Nanobody mutations at a mixed hydrophobic and acidic site

A surface that places carboxylates among hydrophobic side chains makes competing demands on a binder. Covering the nonpolar groups releases water favorably, but covering a charge is costly unless new polar partners replace that water. The target here, a bacterial AraC family transcriptional regulator or one domain of it, posed this problem where its helices met its strands. The structures and binding effects described below were all computed, and none was measured.

Target sequence: MILPTKHVRPDRALIGVGAEVIDILKRPMTISGLWDEMRGRRSLHAPNAPIDYQWFILSLDLLFTIGAVDFDRGLVRRAQS

Starting nanobody sequence: QVQLQESGGGLVQAGGSLRLSCAASGTSISTRYVGWYRQAPGKERELVASISVFGLTNYADSVKGRFTISRDNAKNTVYLQMNSLKPEDTAVYYCAVPKGRGTLGNLENLYWGQGTQVTVSS

This is the structural model for those sequences.
Amino acid sequence: MILPTKHVRPDRALIGVGAEVIDILKRPMTISGLWDEMRGRRSLHAPNAPIDYQWFILSLDLLFTIGAVDFDRGLVRRAQS
Amino acid sequence: QVQLQESGGGLVQAGGSLRLSCAASGTSISTRYVGWYRQAPGKERELVASISVFGLTNYADSVKGRFTISRDNAKNTVYLQMNSLKPEDTAVYYCAVPKGRGTLGNLENLYWGQGTQVTVSS
Repeated sequence: MILPTKHVRPDRALIGVGAEVIDILKRPMTISGLWDEMRGRRSLHAPNAPIDYQWFILSLDLLFTIGAVDFDRGLVRRAQS
Repeated sequence: QVQLQESGGGLVQAGGSLRLSCAASGTSISTRYVGWYRQAPGKERELVASISVFGLTNYADSVKGRFTISRDNAKNTVYLQMNSLKPEDTAVYYCAVPKGRGTLGNLENLYWGQGTQVTVSS
């Protein structure tokens, strides 16, 4: 498992970002579309806590690893349960 | 049925460059972590570079700034560009992918290639 090396508690930060990703994914989205939506939401609701692209990508990798999202033909989607 | 085939190894003088390729079949590399490992004689196999499903790269400290991992999804192939090679880089290089959605942390759950020899002469 690849772990972040920054001085933030990575498990708490990644869980929070992951929850936001799942909330955004009402339908399949490109990685760039999902990133733009995430940044837009953070700009409105947490303007002093912007999201780092590296943390965003780590959250996607985590969600995929645990089976919460799928990635197919350039689109991220919620996994079927 | 998943198969990985490394190529691009060889003999090179110190300071030289090589590009290793890992061609995959039976799976898509776009949905898997991919790692390059190396094993020198008498040593344990060590992770050299990795690329995650969504494109995050990581490198061993000993190769940072000299090696670059990349992926070409259209060719279903992962590359390791090795620049400024040193004799200490001499090893058999392997690519590996997890058997499922996992990461590279559990060596027992990886598919491995056959390996390609890299020899760096002084």

Residues were numbered sequentially along each chain, without an antibody numbering scheme. In the starting model, the nanobody's CDR2 loop lay over the target's helical Asp61, hydrogen bonding to it through the Ser52 side chain and the backbone of Val53 and Phe54. Phe54 also occupied a neighboring hydrophobic patch, while Tyr33 of CDR1 rested against Asp61 and Arg101 of CDR3 reached the target's Asp70. Every mutation was made in the nanobody, and each variant was built on and compared with the best design so far.

(1) Ser52Gly weakened the modelled interaction. The mutation removed the CDR2 hydroxyl that had hydrogen bonded to the target's Asp61, and the variant could not be placed reliably on the target. In this background the bond may have helped to position the loop. The starting design was retained.

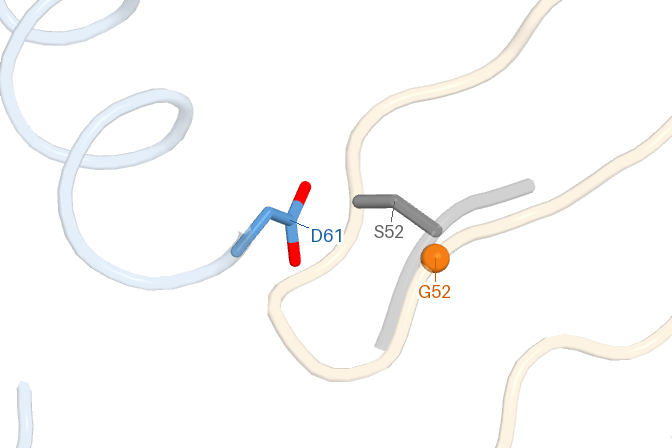
Ser52Gly beside the target's Asp61, with the old side chain gray, the new one orange and target residues blue, as in all close-ups. Only one of the repeated predictions is pictured each time, with dashes for its possible hydrogen bonds; some don't hold up in repeat predictions, and the text doesn't count them.

(2) With Ser52Val/Thr103Val, the predicted interaction was weaker. Both mutations exchanged a hydroxyl-bearing residue for a nonpolar one: Ser52 had bonded to the target's Asp61, whereas Thr103 in CDR3 had only grazed its Thr65. Valine would be a poor neighbor for a carboxylate, but no dependable complex emerged, and the two effects could not be separated.

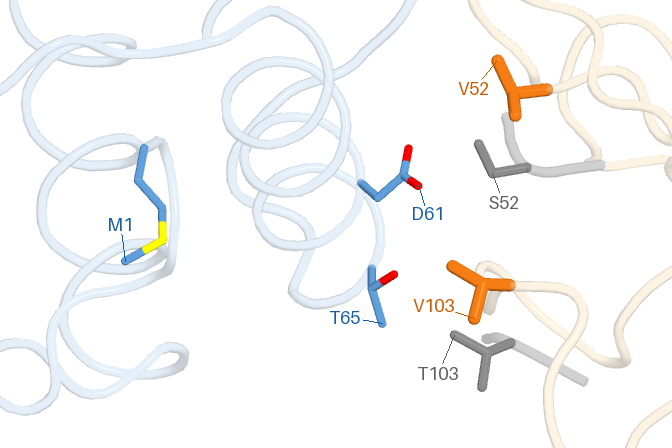
Ser52Val/Thr103Val with the target's Met1, Asp61 and Thr65.

(3) Phe54Leu gave a weaker modelled interaction. The phenyl ring had lain against Ile31, Ile57, Leu60, Asp61, Phe64 and Phe71 of the target. Leucine, although hydrophobic, is smaller and lacks a flat face, so it probably filled this patch less well. Its own contacts remained uncertain.

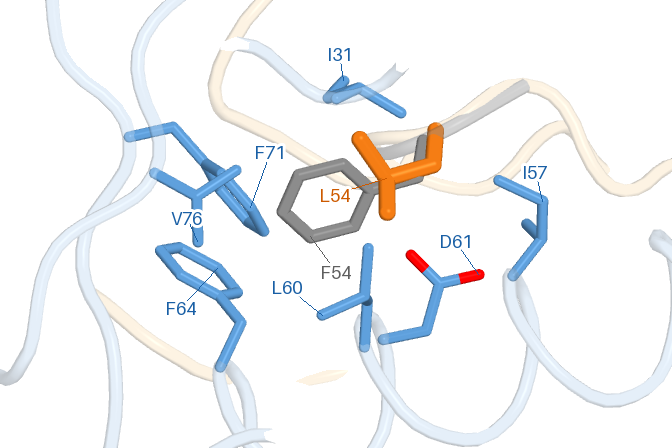
Phe54Leu among target residues including Ile31, Leu60, Phe64 and Phe71.

(4) The computed interaction weakened with Ser50Ala. This CDR2 serine had made no persistent contact with the target, yet the variant's position became uncertain without it. The contacts did not explain the result.

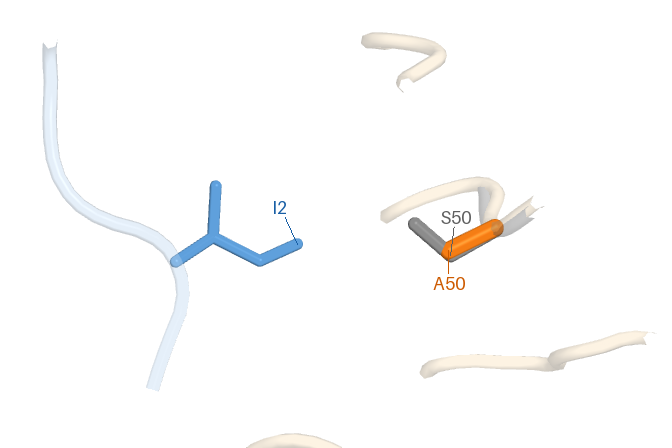
Ser50Ala, overlaid on the earlier design's pose, with the target's Ile2.

(5) Thr31Tyr/Phe54Val also weakened the modelled interaction, so the starting design remained the best so far. The pair enlarged a CDR1 residue that had only brushed the target's Phe64 and Phe71, while shrinking the CDR2 residue that covered the hydrophobic patch. Loss of the Phe54 ring was a plausible cause, though neither mutation was tested alone and the complex was poorly defined.

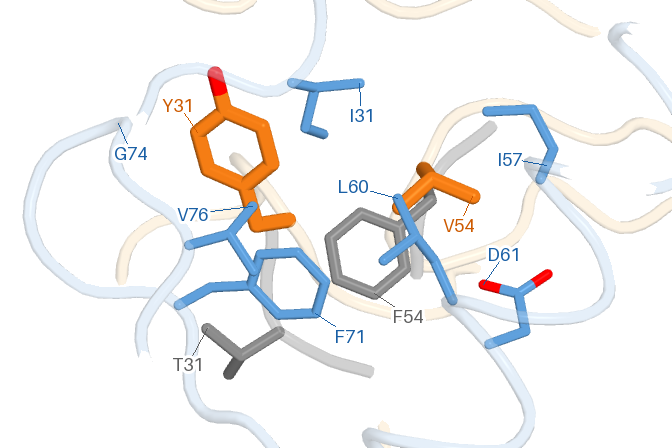
Thr31Tyr/Phe54Val near target residues including Ile31, Ile57 and Phe71.

(6) Tyr33Phe/Val34Ala strengthened the modelled interaction, and both CDR1 mutations were carried forward. Phe33 rested against the target's Asp61 just as tyrosine had, and position 34 had no lasting target contact before or after. These unchanged contacts offered no explanation, and the gain could be assigned only to the pair.

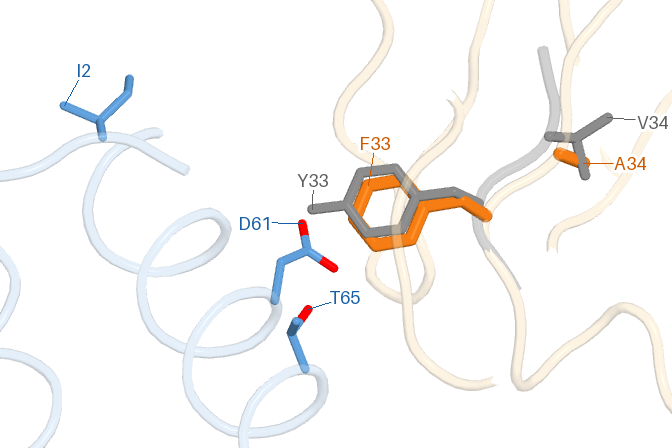
Tyr33Phe/Val34Ala with the target's Ile2, Asp61 and Thr65.

(7) Ser52Gly, now made alongside Phe33 and Ala34, strengthened the predicted interaction and was kept. Glycine gave up the serine's hydrogen bond and scarcely met the target's Asp61. However, Phe33 gained contact with the target's Thr65, and Phe54 left Ile57 while reaching Val69 and Val76 on the target's strands. Removing the side chain may have let the loops settle differently. Because the same mutation had been unfavorable in variant 1, its value evidently depended on the altered CDR1.

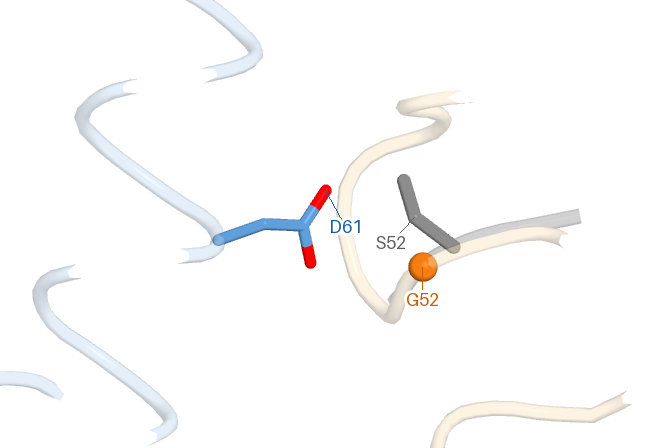
Ser52Gly next to the target's Asp61.

(8) A much weaker modelled interaction followed Phe33Val. The CDR1 ring had spanned Asp61 and Thr65, a helical turn apart on the target, and the short, branched valine probably could not cover that distance. No reliable arrangement of the complex was found.

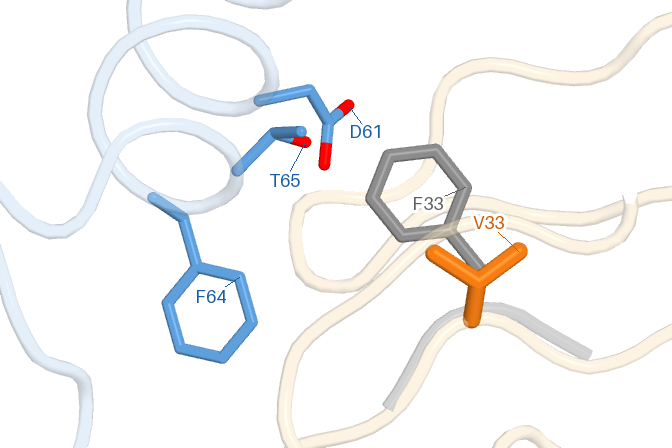
Phe33Val with the target's Asp61, Phe64 and Thr65.

(9) Phe33Tyr made the predicted interaction much weaker. Restoring just one hydroxyl to the ring that lay on the target's Asp61 and Thr65 left the binding mode unresolved. Tyrosine had been tolerated with Ser52 in the starting design, but both variants that combined it with Gly52 fared poorly. This suggested that the packing permitted by glycine left no suitable place for the hydroxyl.

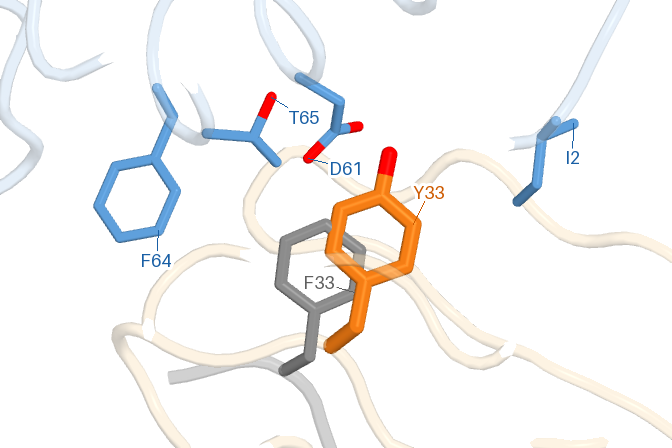
Phe33Tyr with the target's Ile2, Asp61, Phe64 and Thr65.

(10) Arg101Trp sharply weakened the modelled interaction. The CDR3 arginine had formed a salt bridge with the target's Asp70, hydrogen bonded to the backbone of Phe64 and Val69, and lain along Phe64, Thr65 and Gly67. Tryptophan supplies bulk but no charge and far less hydrogen bonding capacity, which probably explained why the variant found no well-defined position.

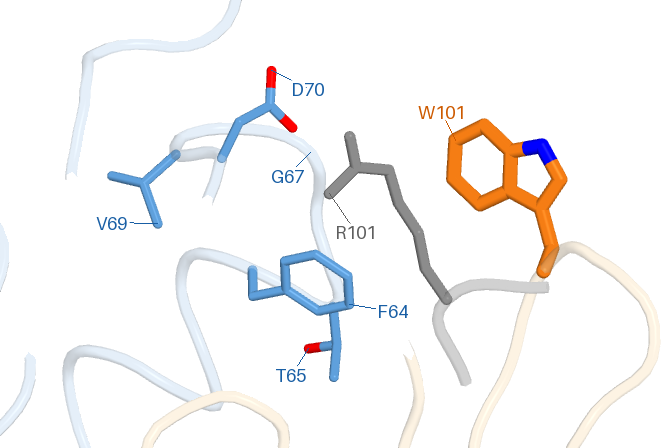
Arg101Trp, overlaid on the earlier design's pose, near the target's Phe64, Val69 and Asp70.

(11) When Phe54Leu was made in the Gly52 background, the computed interaction became far weaker. The ring's contacts had by then extended from the target's helices to Val69 and Val76 as well as Phe71. Leucine presumably could not bridge so broad a patch, although the model was too uncertain to show where it lay.

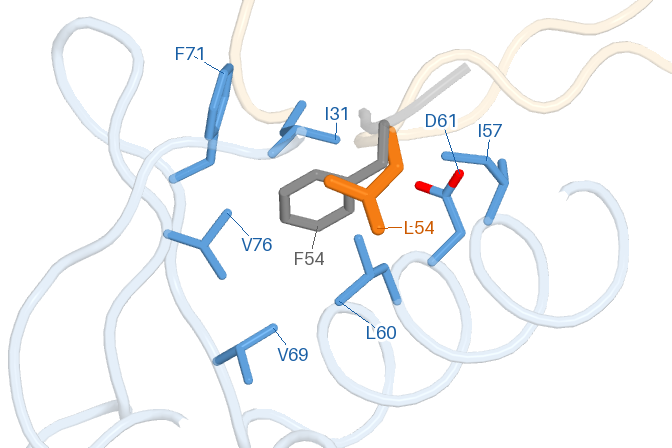
Phe54Leu, overlaid on the earlier design's pose, among target residues including Ile31, Val69, Phe71 and Val76.

(12) Gly52Lys/Phe54Glu greatly weakened the predicted interaction and yielded no trustworthy complex. Lysine might in principle have paired with the target's Asp61, but it put a long side chain where glycine had needed almost no room. Glutamate introduced a negative charge facing a hydrophobic patch and the same aspartate. Either could have been responsible.

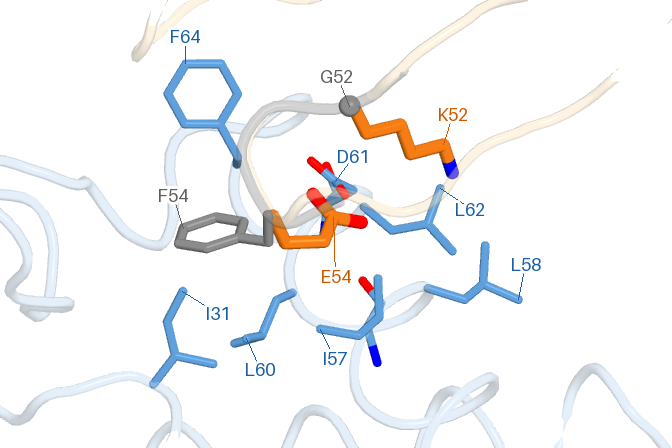
Gly52Lys/Phe54Glu, overlaid on the earlier design's pose, near the target's Ile31, Leu60, Asp61 and Phe64.

(13) The modelled interaction grew stronger with Leu56Ser, which joined Phe33, Ala34 and Gly52 in the best design so far. The CDR2 leucine had contacted the target's Leu58 and Asp61, bonding to the latter through its backbone. Serine preserved these contacts, touched the target's Ile57 and added a side-chain hydrogen bond to Asp61. A small donor apparently suited the edge of this carboxylate better than a hydrocarbon did.

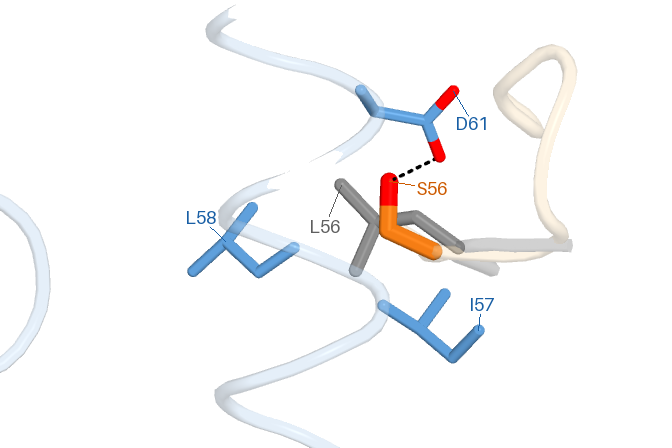
Leu56Ser with the target's Ile57, Leu58 and Asp61.

(14) Arg101Pro left the modelled interaction far weaker. Proline made no sustained contact with the target, so the Asp70 salt bridge and the hydrogen bonds to the Phe64 and Val69 backbone disappeared. The nanobody's Phe33 shifted from the target's Thr65 to Phe64, and its Thr103 met Thr65, without making up the loss. Together with variant 10, this pointed to the arginine's polar network as an anchor.

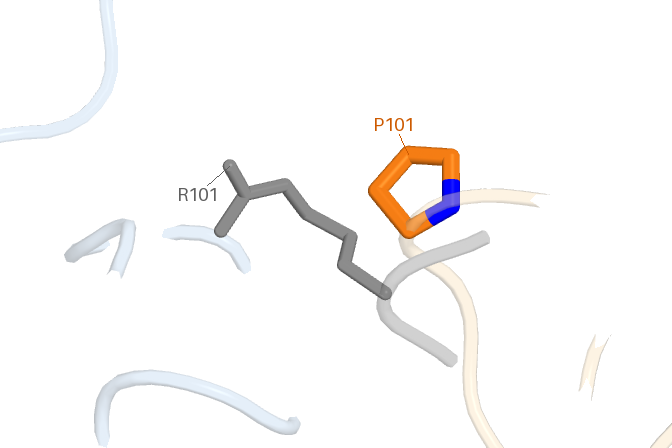
Arg101Pro, with the earlier binder overlaid on the new pose and no target residues drawn.

(15) Phe54Tyr weakened the predicted interaction substantially. Tyrosine retained all of the ring's contacts, which again included the target's Ile57, and added a hydrogen bond to the backbone of the target's Asp70, while Phe33 gained contact with Phe64. The contacts alone therefore did not account for the outcome. Burying a hydroxyl in a nonpolar patch may have cost more than the new bond returned.

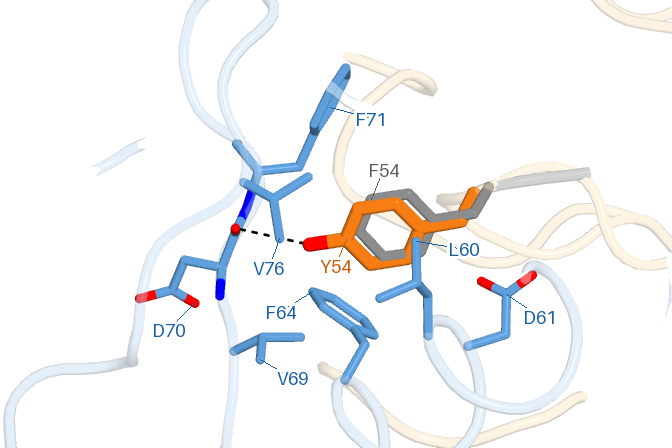
Phe54Tyr among target residues including Leu60, Phe64, Asp70 and Phe71.

(16) In the Ser56 background, Phe54Leu produced a much weaker modelled interaction. Leucine still touched the target's Ile31, Ile57, Leu60, Asp61 and Phe71 but lost Phe64, Val69 and Val76. The neighboring Gly55 also lost its backbone hydrogen bond to Asp61, and a new contact between the nanobody's Thr103 and the target's Thr65 did not compensate. The ring thus appeared both to fill the patch and to hold CDR2 against the aspartate.

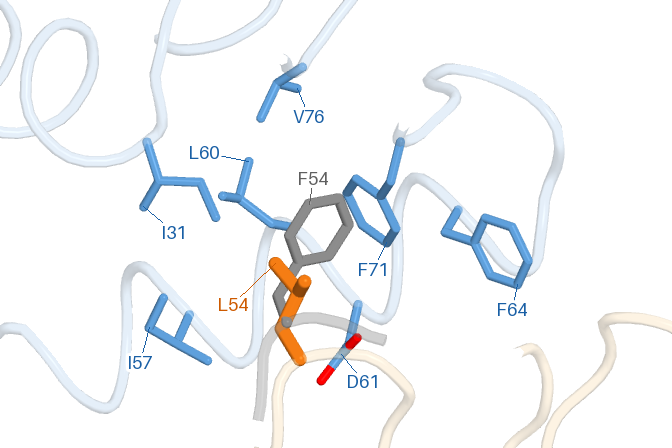
Phe54Leu among target residues including Ile31, Phe64, Phe71 and Val76.

The best design overall was variant 13, carrying Tyr33Phe/Val34Ala/Ser52Gly/Leu56Ser. Its predicted interaction was far stronger than that of the starting nanobody, although its interface was modelled with only moderate confidence.

Final nanobody sequence: QVQLQESGGGLVQAGGSLRLSCAASGTSISTRFAGWYRQAPGKERELVASIGVFGSTNYADSVKGRFTISRDNAKNTVYLQMNSLKPEDTAVYYCAVPKGRGTLGNLENLYWGQGTQVTVSS

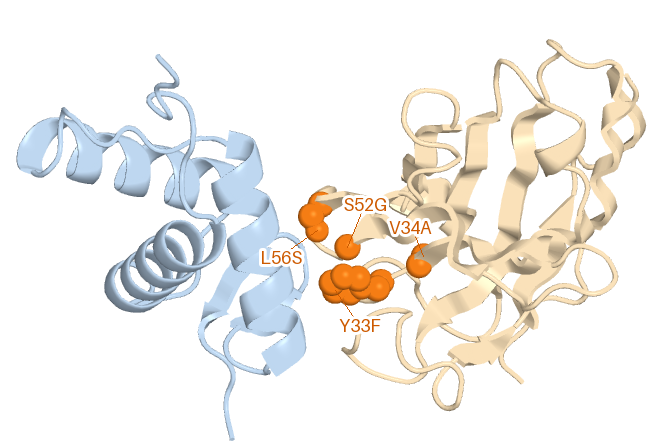
The whole final complex, with the target pale blue, the nanobody pale orange and side chains that differ from the start as orange spheres.

For this target, the predictions favored a phenylalanine at binder position 54, filling the patch formed by Ile31, Ile57, Leu60, Phe64, Val69, Phe71 and Val76. They favored surrounding the target's Asp61 with hydrogen bonds from the backbone of binder residues 53 to 56 and from a serine hydroxyl at 56. Arginine was preferred at binder position 101, where it engaged the target's Asp70 and nearby backbone, and phenylalanine at 33, across Asp61 and Thr65. Glycine at 52 was favored only once Phe33 and Ala34 were present. The changes that the predictions disfavored were smaller or more polar side chains at 54, tryptophan or proline at 101, alanine at 50 in the starting background, and valine or tyrosine at 33 alongside Gly52.